Antibody Fv variants against a MoaD/ThiS family protein

The site on this MoaD/ThiS family protein from Pseudomonadota mixes aromatic and aliphatic side chains with carboxylates, amides and exposed backbone. A binder has to cover the nonpolar surface while compensating the neighbouring polar groups for the water they lose. All structures and binding outcomes described here come from prediction, and none has been measured.

Target sequence: MSGTIELRAFMGLTDVFKERQWTNPTFFPLDQEVTGAELMAQLDIPMARVEVIFINRLAIAADDAVIQPGDRVALVPPGVPGPHRYLLGFKNRKD

Starting Fv: VH: EVQLQQSGAELVRPGASVKLSCTTSGFPIEFMAIHWVKQRPEQGLEWIGRLIPKVRTIKYDPKFQGKATITVDTSSNTAYLHLSSLTSEDTAVYYCDGSKLFSPITYWGPGTSVTVSS VL: DIVMTQSPSSLTVTTGEKVTMTCKSSQSLYFSSRGKDLLTWYQQKPGQSPKLLIYWASTRASGVPDRFTGSGSGTDFTLSISGVQAEDLAVYYCQNTYEEPYTFGAGTKLELK

This is the structural model for those sequences.
Amino acid sequence: MSGTIELRAFMGLTDVFKERQWTNPTFFPLDQEVTGAELMAQLDIPMARVEVIFINRLAIAADDAVIQPGDRVALVPPGVPGPHRYLLGFKNRKD
Amino acid sequence: EVQLQQSGAELVRPGASVKLSCTTSGFPIEFMAIHWVKQRPEQGLEWIGRLIPKVRTIKYDPKFQGKATITVDTSSNTAYLHLSSLTSEDTAVYYCDGSKLFSPITYWGPGTSVTVSS
Amino acid sequence: DIVMTQSPSSLTVTTGEKVTMTCKSSQSLYFSSRGKDLLTWYQQKPGQSPKLLIYWASTRASGVPDRFTGSGSGTDFTLSISGVQAEDLAVYYCQNTYEEPYTFGAGTKLELK
């Protein structure tokens, strides 16, 4: 769906979606490329609450994320070491 | 083209309340950030607060907490500023301005004059 | 709260002259993720609402003449008008658009001789 992203929250971030009466996942308007920091600012979520963003099943550090219209986006909080760090480092070895 | 319309001038007595409106056209207010700004006669601009309807969050400058309440009706594309317990210090023009989400471009309403006199 | 300090409070010039005014923030407005300073300039002509002039410290809004130039970074910002025209009579405001509350400077009033 152009002009939107599919947005999913994990763990403690699901409470934010509940407070906003959003489904998980939800669709959020986006009609241009934005950075992870820009997305978090517009979502009114402190950047410190998100360590990793999955974009179309690829893990990336939230500080490095670039999101496009149509992306499937998952927000992952800090304190979940292991698999997402592995996926970030080893699955994305050259990109 | 995004345009903002604001309600007409208000002449009110001290201690009363007033509710100002800001209606968007050309783009759904649900997908905008709406800000309210105060300008006293011959004075500068003061940011009151903002509302992002899609995100359902509101932020206020602490100076306006308890004085100002921002609400929205997305079905009518209208945001509201409620001012309570009016005093002479509330005499001002109140602007709404809006931007599309993720955009630095702002669109300004024409302002609503509020005069508080005894 | 980020304090925005504009100077001078007023300027009187003749048409055709270059004008420079400043805006200083109490904290950096630099947004490293975008590589931009989130500082916005507005023009308010007598009897009118504010009009967006410059965003991201140096990007002119649509329809703004190129005689208006925004510059600076971090905490120190400048608005320059080369070849001032009669229609430039206004108060110019800067605004912190980096973090809430989105505070304004007190304005610089431009007057013509």

Residues are numbered sequentially along each chain, without an antibody numbering scheme. In the starting model, heavy-chain CDR-H2 spans target R20, W22, F28 and D44, while CDR-H3 lies against the hydrophobic patch formed by target F28, L30, V34 and L39. Heavy-chain CDR-H1 touches target P29, and light-chain CDR-L1 meets target T35, A37 and E38. Each mutant is made from, and compared with, the best design so far, called the working design.

Mutant 1. Heavy-chain V55M lengthens a valine that rests against target R20, F28 and L43. Predicted binding after this edit is worse than that of the working design, which is kept. The methionine touches target W22, F28 and L43, and heavy-chain K54 shifts from target P29 toward W22 and T26. Target D44 loses its salt bridge with heavy-chain R50 and its hydrogen bond with heavy-chain T57. In this background, the longer side chain may fit only at the expense of that polar network.

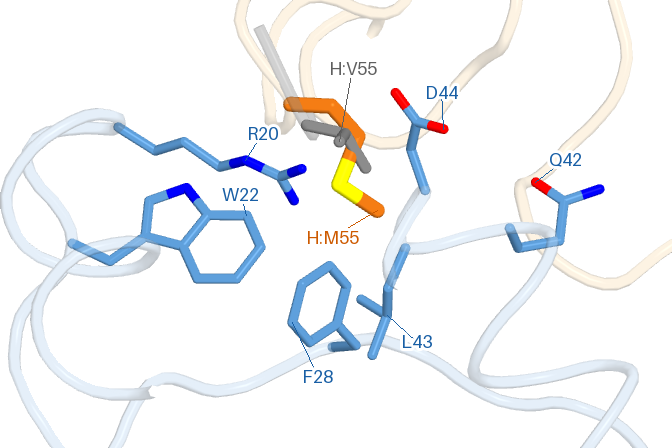
Heavy-chain V55M, with the old side chain in gray, the new one in orange, and target R20, W22, F28, Q42, L43 and D44 in blue. Each close-up shows one of several predicted models, with close polar atoms joined by dashes; the discussion ignores those that don't recur across predictions.

Mutant 2. Heavy-chain R56Y is combined with heavy-chain S103N. The arginine lies along target R20 and Q21, hydrogen bonding to Q21 and the R20 backbone, while the serine has no stable target contact. If these edits are made, the Fv is predicted to bind far worse, and neither is kept. No reliable bound arrangement emerges. A rigid ring may be unable to reproduce the arginine's hydrogen bonds, although the asparagine could also contribute.

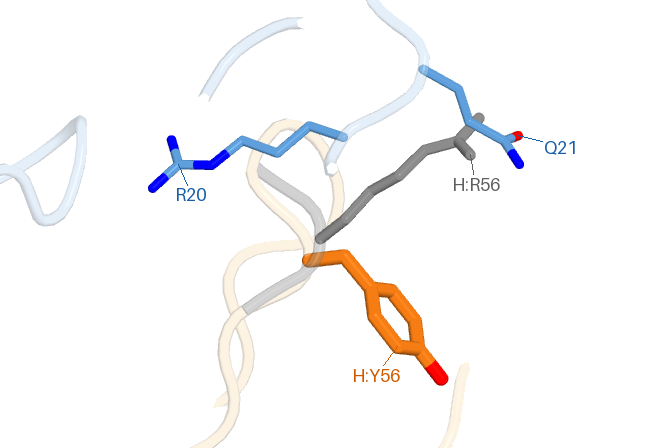
Heavy-chain R56Y beside target R20 and Q21.

Mutant 3. Heavy-chain R56Y, at the contact with target R20 and Q21, is now paired with heavy-chain F102V. The phenylalanine sits among target F28, L30, V34, L39 and Q42, with backbone hydrogen bonds to Q32 and Q42. Engineered into the working design, the pair greatly loosens predicted binding and is discarded. The complex is too uncertain to assign contacts. Valine probably leaves much of the hydrophobic patch uncovered, but its effect cannot be separated from the tyrosine's.

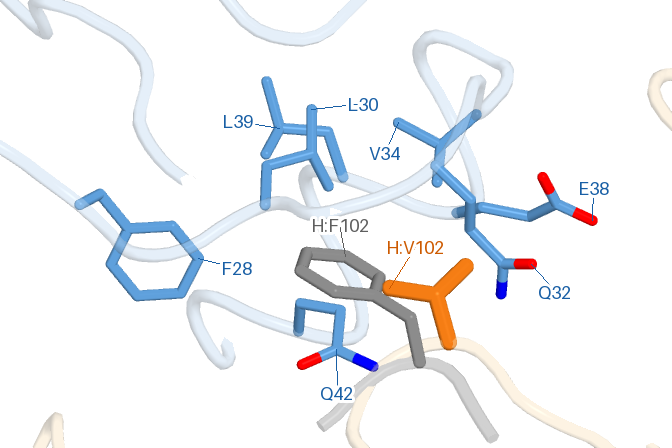
Heavy-chain F102V among target F28, L30, V34, L39 and Q42.

Mutant 4. Heavy-chain T57Y replaces a threonine that touches and hydrogen bonds to target D44. This edit within CDR-H2 strongly disfavors modelled binding and is set aside. The Fv cannot be placed with confidence. Tyrosine retains a hydroxyl but carries it much farther from the backbone, so it plausibly overshoots the carboxylate and crowds its surroundings.

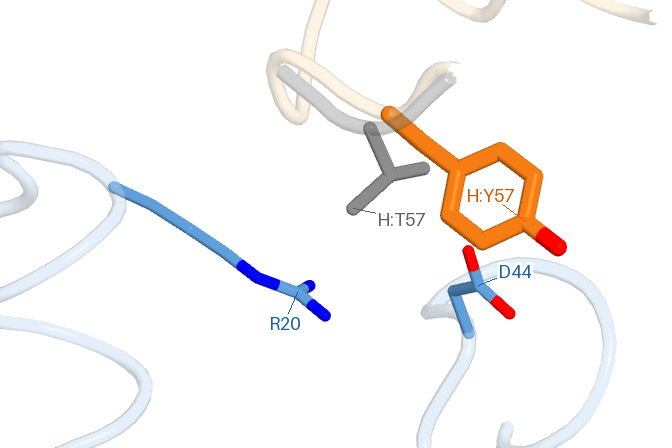
Heavy-chain T57Y, laid onto the working design's pose, with target R20 and D44.

Mutant 5. Heavy-chain L101V shortens a leucine that contacts target F28 and Q42, and light-chain F31H replaces a ring lying on target A37 and E38. Given these edits, predicted binding drops sharply, and the working design stands. The binding geometry is unresolved. Both edits reduce nonpolar surface, and either could account for the result.

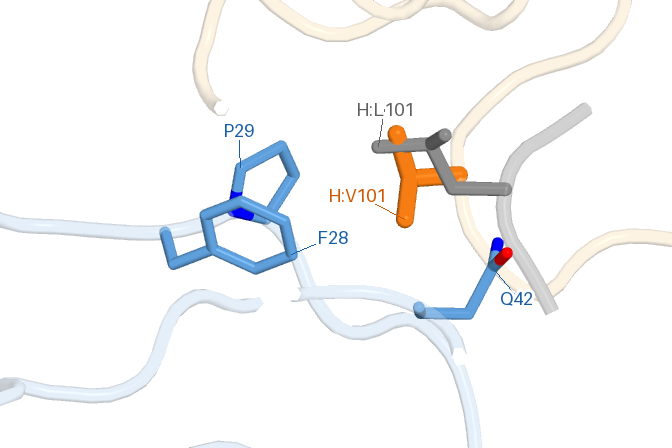
Heavy-chain L101V near target F28, P29 and Q42.

Mutant 6. Heavy-chain F31M alters the contact with target P29, and heavy-chain V55T alters that with target R20, F28 and L43. The computed outcome, relative to the working design, is a large loss, so neither edit is retained. There is no dependable model of the new contacts. Removing a flat ring from the proline and bringing a hydroxyl toward nonpolar side chains are both possible costs.

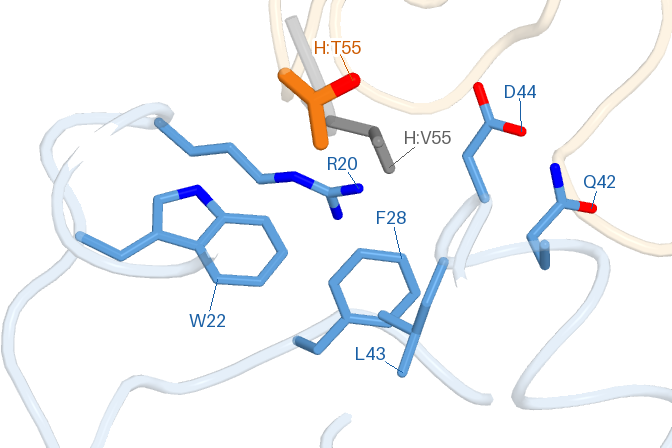
Heavy-chain V55T, superimposed on the working design's pose, near target R20, W22, F28 and L43.

Mutant 7. Heavy-chain R56K replaces the arginine that hydrogen bonds to target R20 and Q21, and light-chain F31M replaces the ring over target A37 and E38. Binding after these edits is predicted to be worse than that of the working design, which is unchanged. The lysine still touches target R20 but lacks the hydrogen bonds, and the methionine reaches only target E38. Conserving charge or hydrophobicity thus does not conserve the contacts, and either deficit may matter.

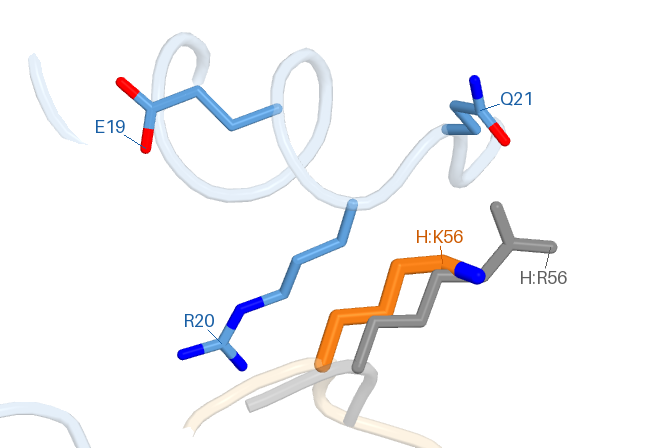
Heavy-chain R56K beside target E19, R20 and Q21.

Mutant 8. Heavy-chain K59N exchanges a lysine that forms a salt bridge with target D44 for a neutral amide. With this edit, the Fv is expected to bind far worse, and the lysine stays. No trustworthy pose results. Asparagine is shorter as well as uncharged, so the carboxylate is probably less well compensated.

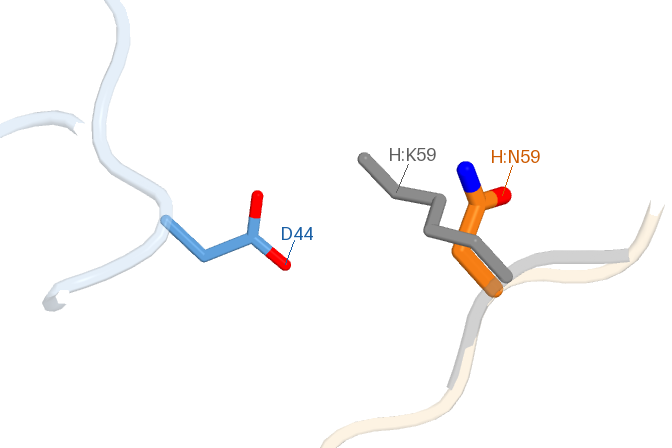
Heavy-chain K59N, laid onto the working design's pose, with target D44.

Mutant 9. Heavy-chain F31V changes only the ring that rests on target P29. Introduced into the working design, it loosens predicted binding greatly and is dropped. The bound orientation is uncertain. Aromatic faces stack well against proline, and a small branched side chain probably cannot supply the same surface.

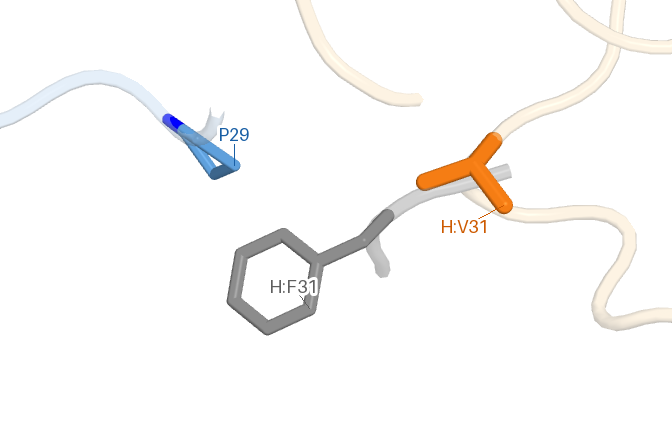
Heavy-chain F31V next to target P29.

Mutant 10. Heavy-chain K54F accompanies heavy-chain R56N. The lysine touches target F28 and P29 and makes a backbone hydrogen bond to W22, while the arginine engages target R20 and Q21. Together these CDR-H2 edits strongly disfavor computed binding, and neither carries forward. The prediction does not settle on a complex. The ring may be too bulky for its position, or the asparagine too short to reach its partners.

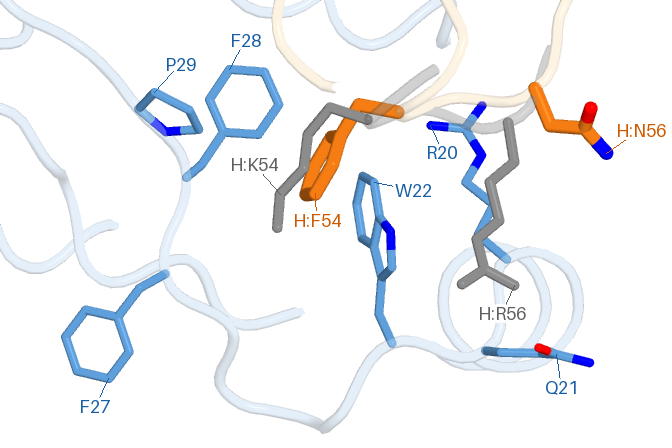
Heavy-chain K54F and R56N with target R20, Q21, W22, F27, F28 and P29.

Mutant 11. Heavy-chain F102Q puts an amide in place of the ring surrounded by target F28, L30, V34, L39 and Q42. Predicted binding, given this edit, falls steeply, and the phenylalanine is retained. Although the new contacts cannot be assigned, this isolated change suggests that the patch needs a large nonpolar partner.

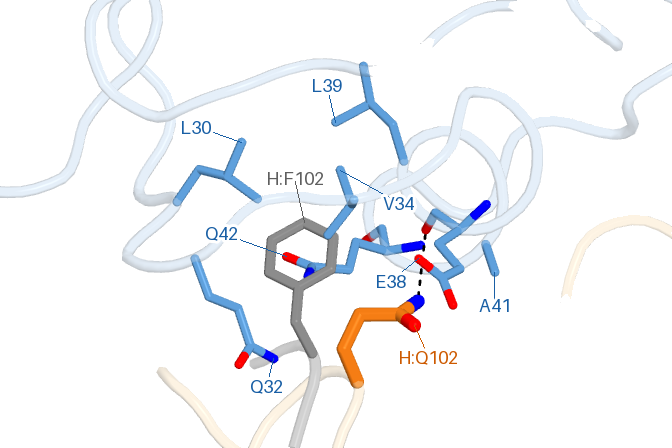
Heavy-chain F102Q among target L30, Q32, V34, L39 and Q42.

Mutant 12. Heavy-chain A33P changes a residue with no persistent target contact, and heavy-chain R56Q replaces the arginine along target R20 and Q21. The predicted outcome against the working design is a gain, and both edits carry forward. Glutamine keeps only the hydrogen bond to the target R20 backbone, and proline makes no steady contact. Heavy-chain F27 and F31 gain contacts with target P29 and F28, respectively, and heavy-chain K54 trades packing against target P29 for W22. Heavy-chain R50 loses its salt bridge to target D44, and heavy-chain V55 leaves target R20. Proline may hold CDR-H1 in a shape that fits the target more closely, but neither edit is tested alone.

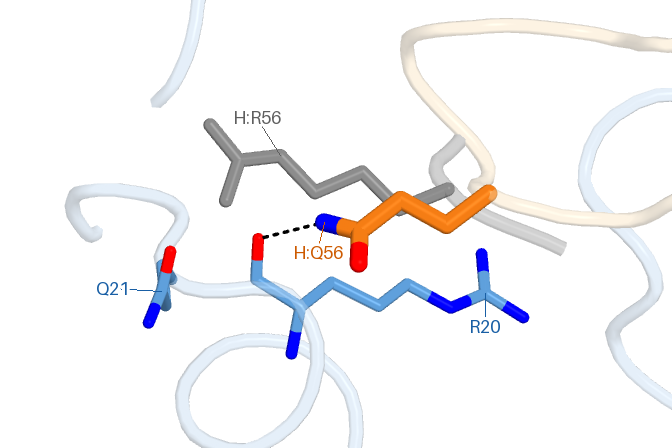
Heavy-chain R56Q beside target R20 and Q21.

Mutant 13. Light-chain F31W enlarges the ring lying on target A37 and E38. Modelled binding after the edit is worse than that of the working design, so it is not adopted. Tryptophan touches the same residues, and the local contacts do not explain the result. Farther away, heavy-chain F27 and F31 lose their recently acquired contacts, and heavy-chain K54 loses its backbone hydrogen bond to target W22. Heavy-chain R50, K54 and V55 gain interactions with target D44, P29 and R20, respectively. The larger ring may shift how the whole Fv sits.

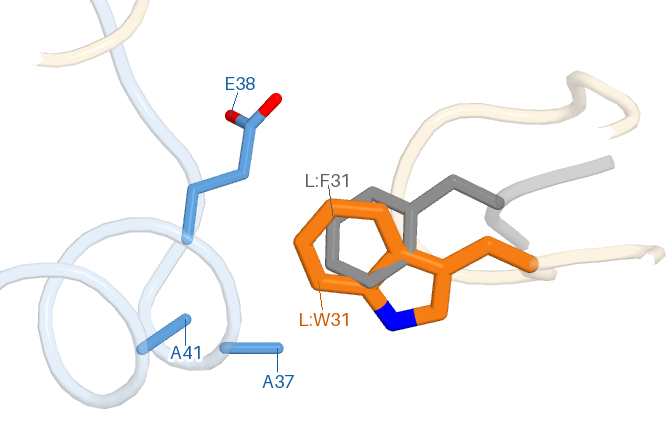
Light-chain F31W near target A37, E38 and A41.

Mutant 14. Heavy-chain I52K replaces an isoleucine that only grazes target Q42, and heavy-chain V55M replaces a valine that now contacts just target L43. With both edits, the Fv is predicted to bind better, and this mutant becomes the working design. The lysine forms a salt bridge with target D44 and hydrogen bonds to the backbone of target A41 and Q42. The methionine spreads over target R20, W22, F28 and L43, with a backbone hydrogen bond to R20. Heavy-chain R50 regains target D44, and heavy-chain K54 and Q56 add contacts with target T26 and R20, respectively. Heavy-chain F102 loses a contact with target L43, and light-chain R34 a salt bridge with target E33. In mutant 1, the same methionine disrupts bonds to target D44 and lowers predicted binding. Here the lysine may secure that region, though the edits inherited from mutant 12 could also matter.

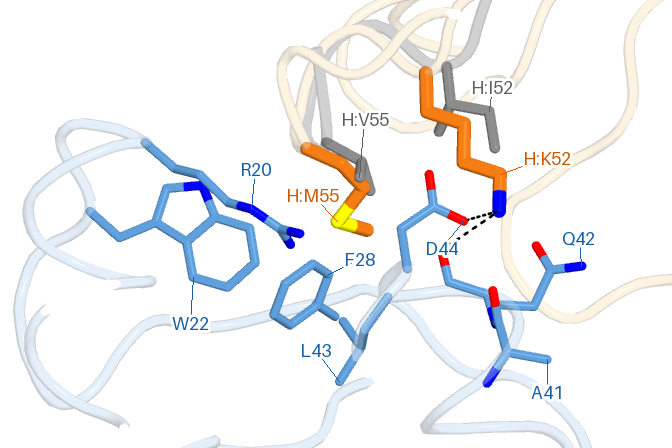
Heavy-chain V55M and I52K with target R20, W22, F28, A41, Q42, L43 and D44.

Mutant 15. Heavy-chain K54M replaces a lysine that lies against target W22 and F28, hydrogen bonds to T26 and makes a backbone hydrogen bond to W22. Engineered into the working design, the edit tightens predicted binding and is kept. Methionine preserves the interactions with target W22 and F28, gives up T26 and adds P29. Heavy-chain Q56 gains a hydrogen bond to target Q21, heavy-chain L101 reaches target P29, and the backbone hydrogen bond of heavy-chain F102 moves from target Q42 to Q32. Heavy-chain F27 and F31 release target P29 and F28, respectively. A flexible, uncharged chain probably suits this aromatic surface because it avoids the cost of partly burying a charge.

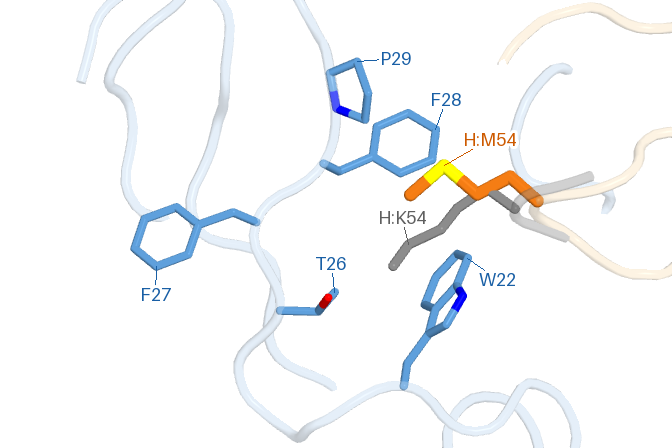
Heavy-chain K54M with target W22, T26, F27, F28 and P29.

The best design overall is mutant 15, which carries heavy-chain A33P, I52K, K54M, V55M and R56Q with an unchanged light chain. It is predicted to bind far better than the starting Fv, and its interface is modelled with confidence.

Final Fv: VH: EVQLQQSGAELVRPGASVKLSCTTSGFPIEFMPIHWVKQRPEQGLEWIGRLKPMMQTIKYDPKFQGKATITVDTSSNTAYLHLSSLTSEDTAVYYCDGSKLFSPITYWGPGTSVTVSS VL: DIVMTQSPSSLTVTTGEKVTMTCKSSQSLYFSSRGKDLLTWYQQKPGQSPKLLIYWASTRASGVPDRFTGSGSGTDFTLSISGVQAEDLAVYYCQNTYEEPYTFGAGTKLELK

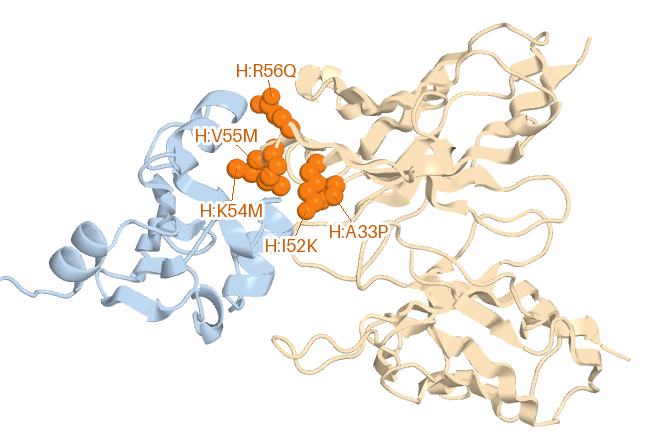
The final complex, with the target in pale blue, the Fv in pale orange and the side chains that differ from the start as orange spheres.

The predictions favor broad nonpolar coverage around target F28. Heavy-chain F102 supplies a large ring against target L30, V34 and L39, with heavy-chain L101 alongside, and heavy-chain F31 presents an aromatic face to target P29. Flexible methionines at heavy-chain 54 and 55 cover target W22 and F28, although the latter is favored only in a design that also carries heavy-chain K52, P33 and Q56. At light-chain 31, no tested replacement improves on phenylalanine against target A37 and E38.

At the polar rim, the predictions favor positive charge and a compact hydrogen bond donor around target D44, provided by heavy-chain R50, K52 and T57. Heavy-chain K59 matters in the starting design, although its salt bridge is absent from the final model. Glutamine at heavy-chain 56, introduced together with proline at heavy-chain 33, serves target Q21 and the R20 backbone. The predictions argue against smaller or polar replacements for the interface phenylalanines, tryptophan at light-chain 31, a bulky ring at heavy-chain 57, and removal of positive charge near target D44.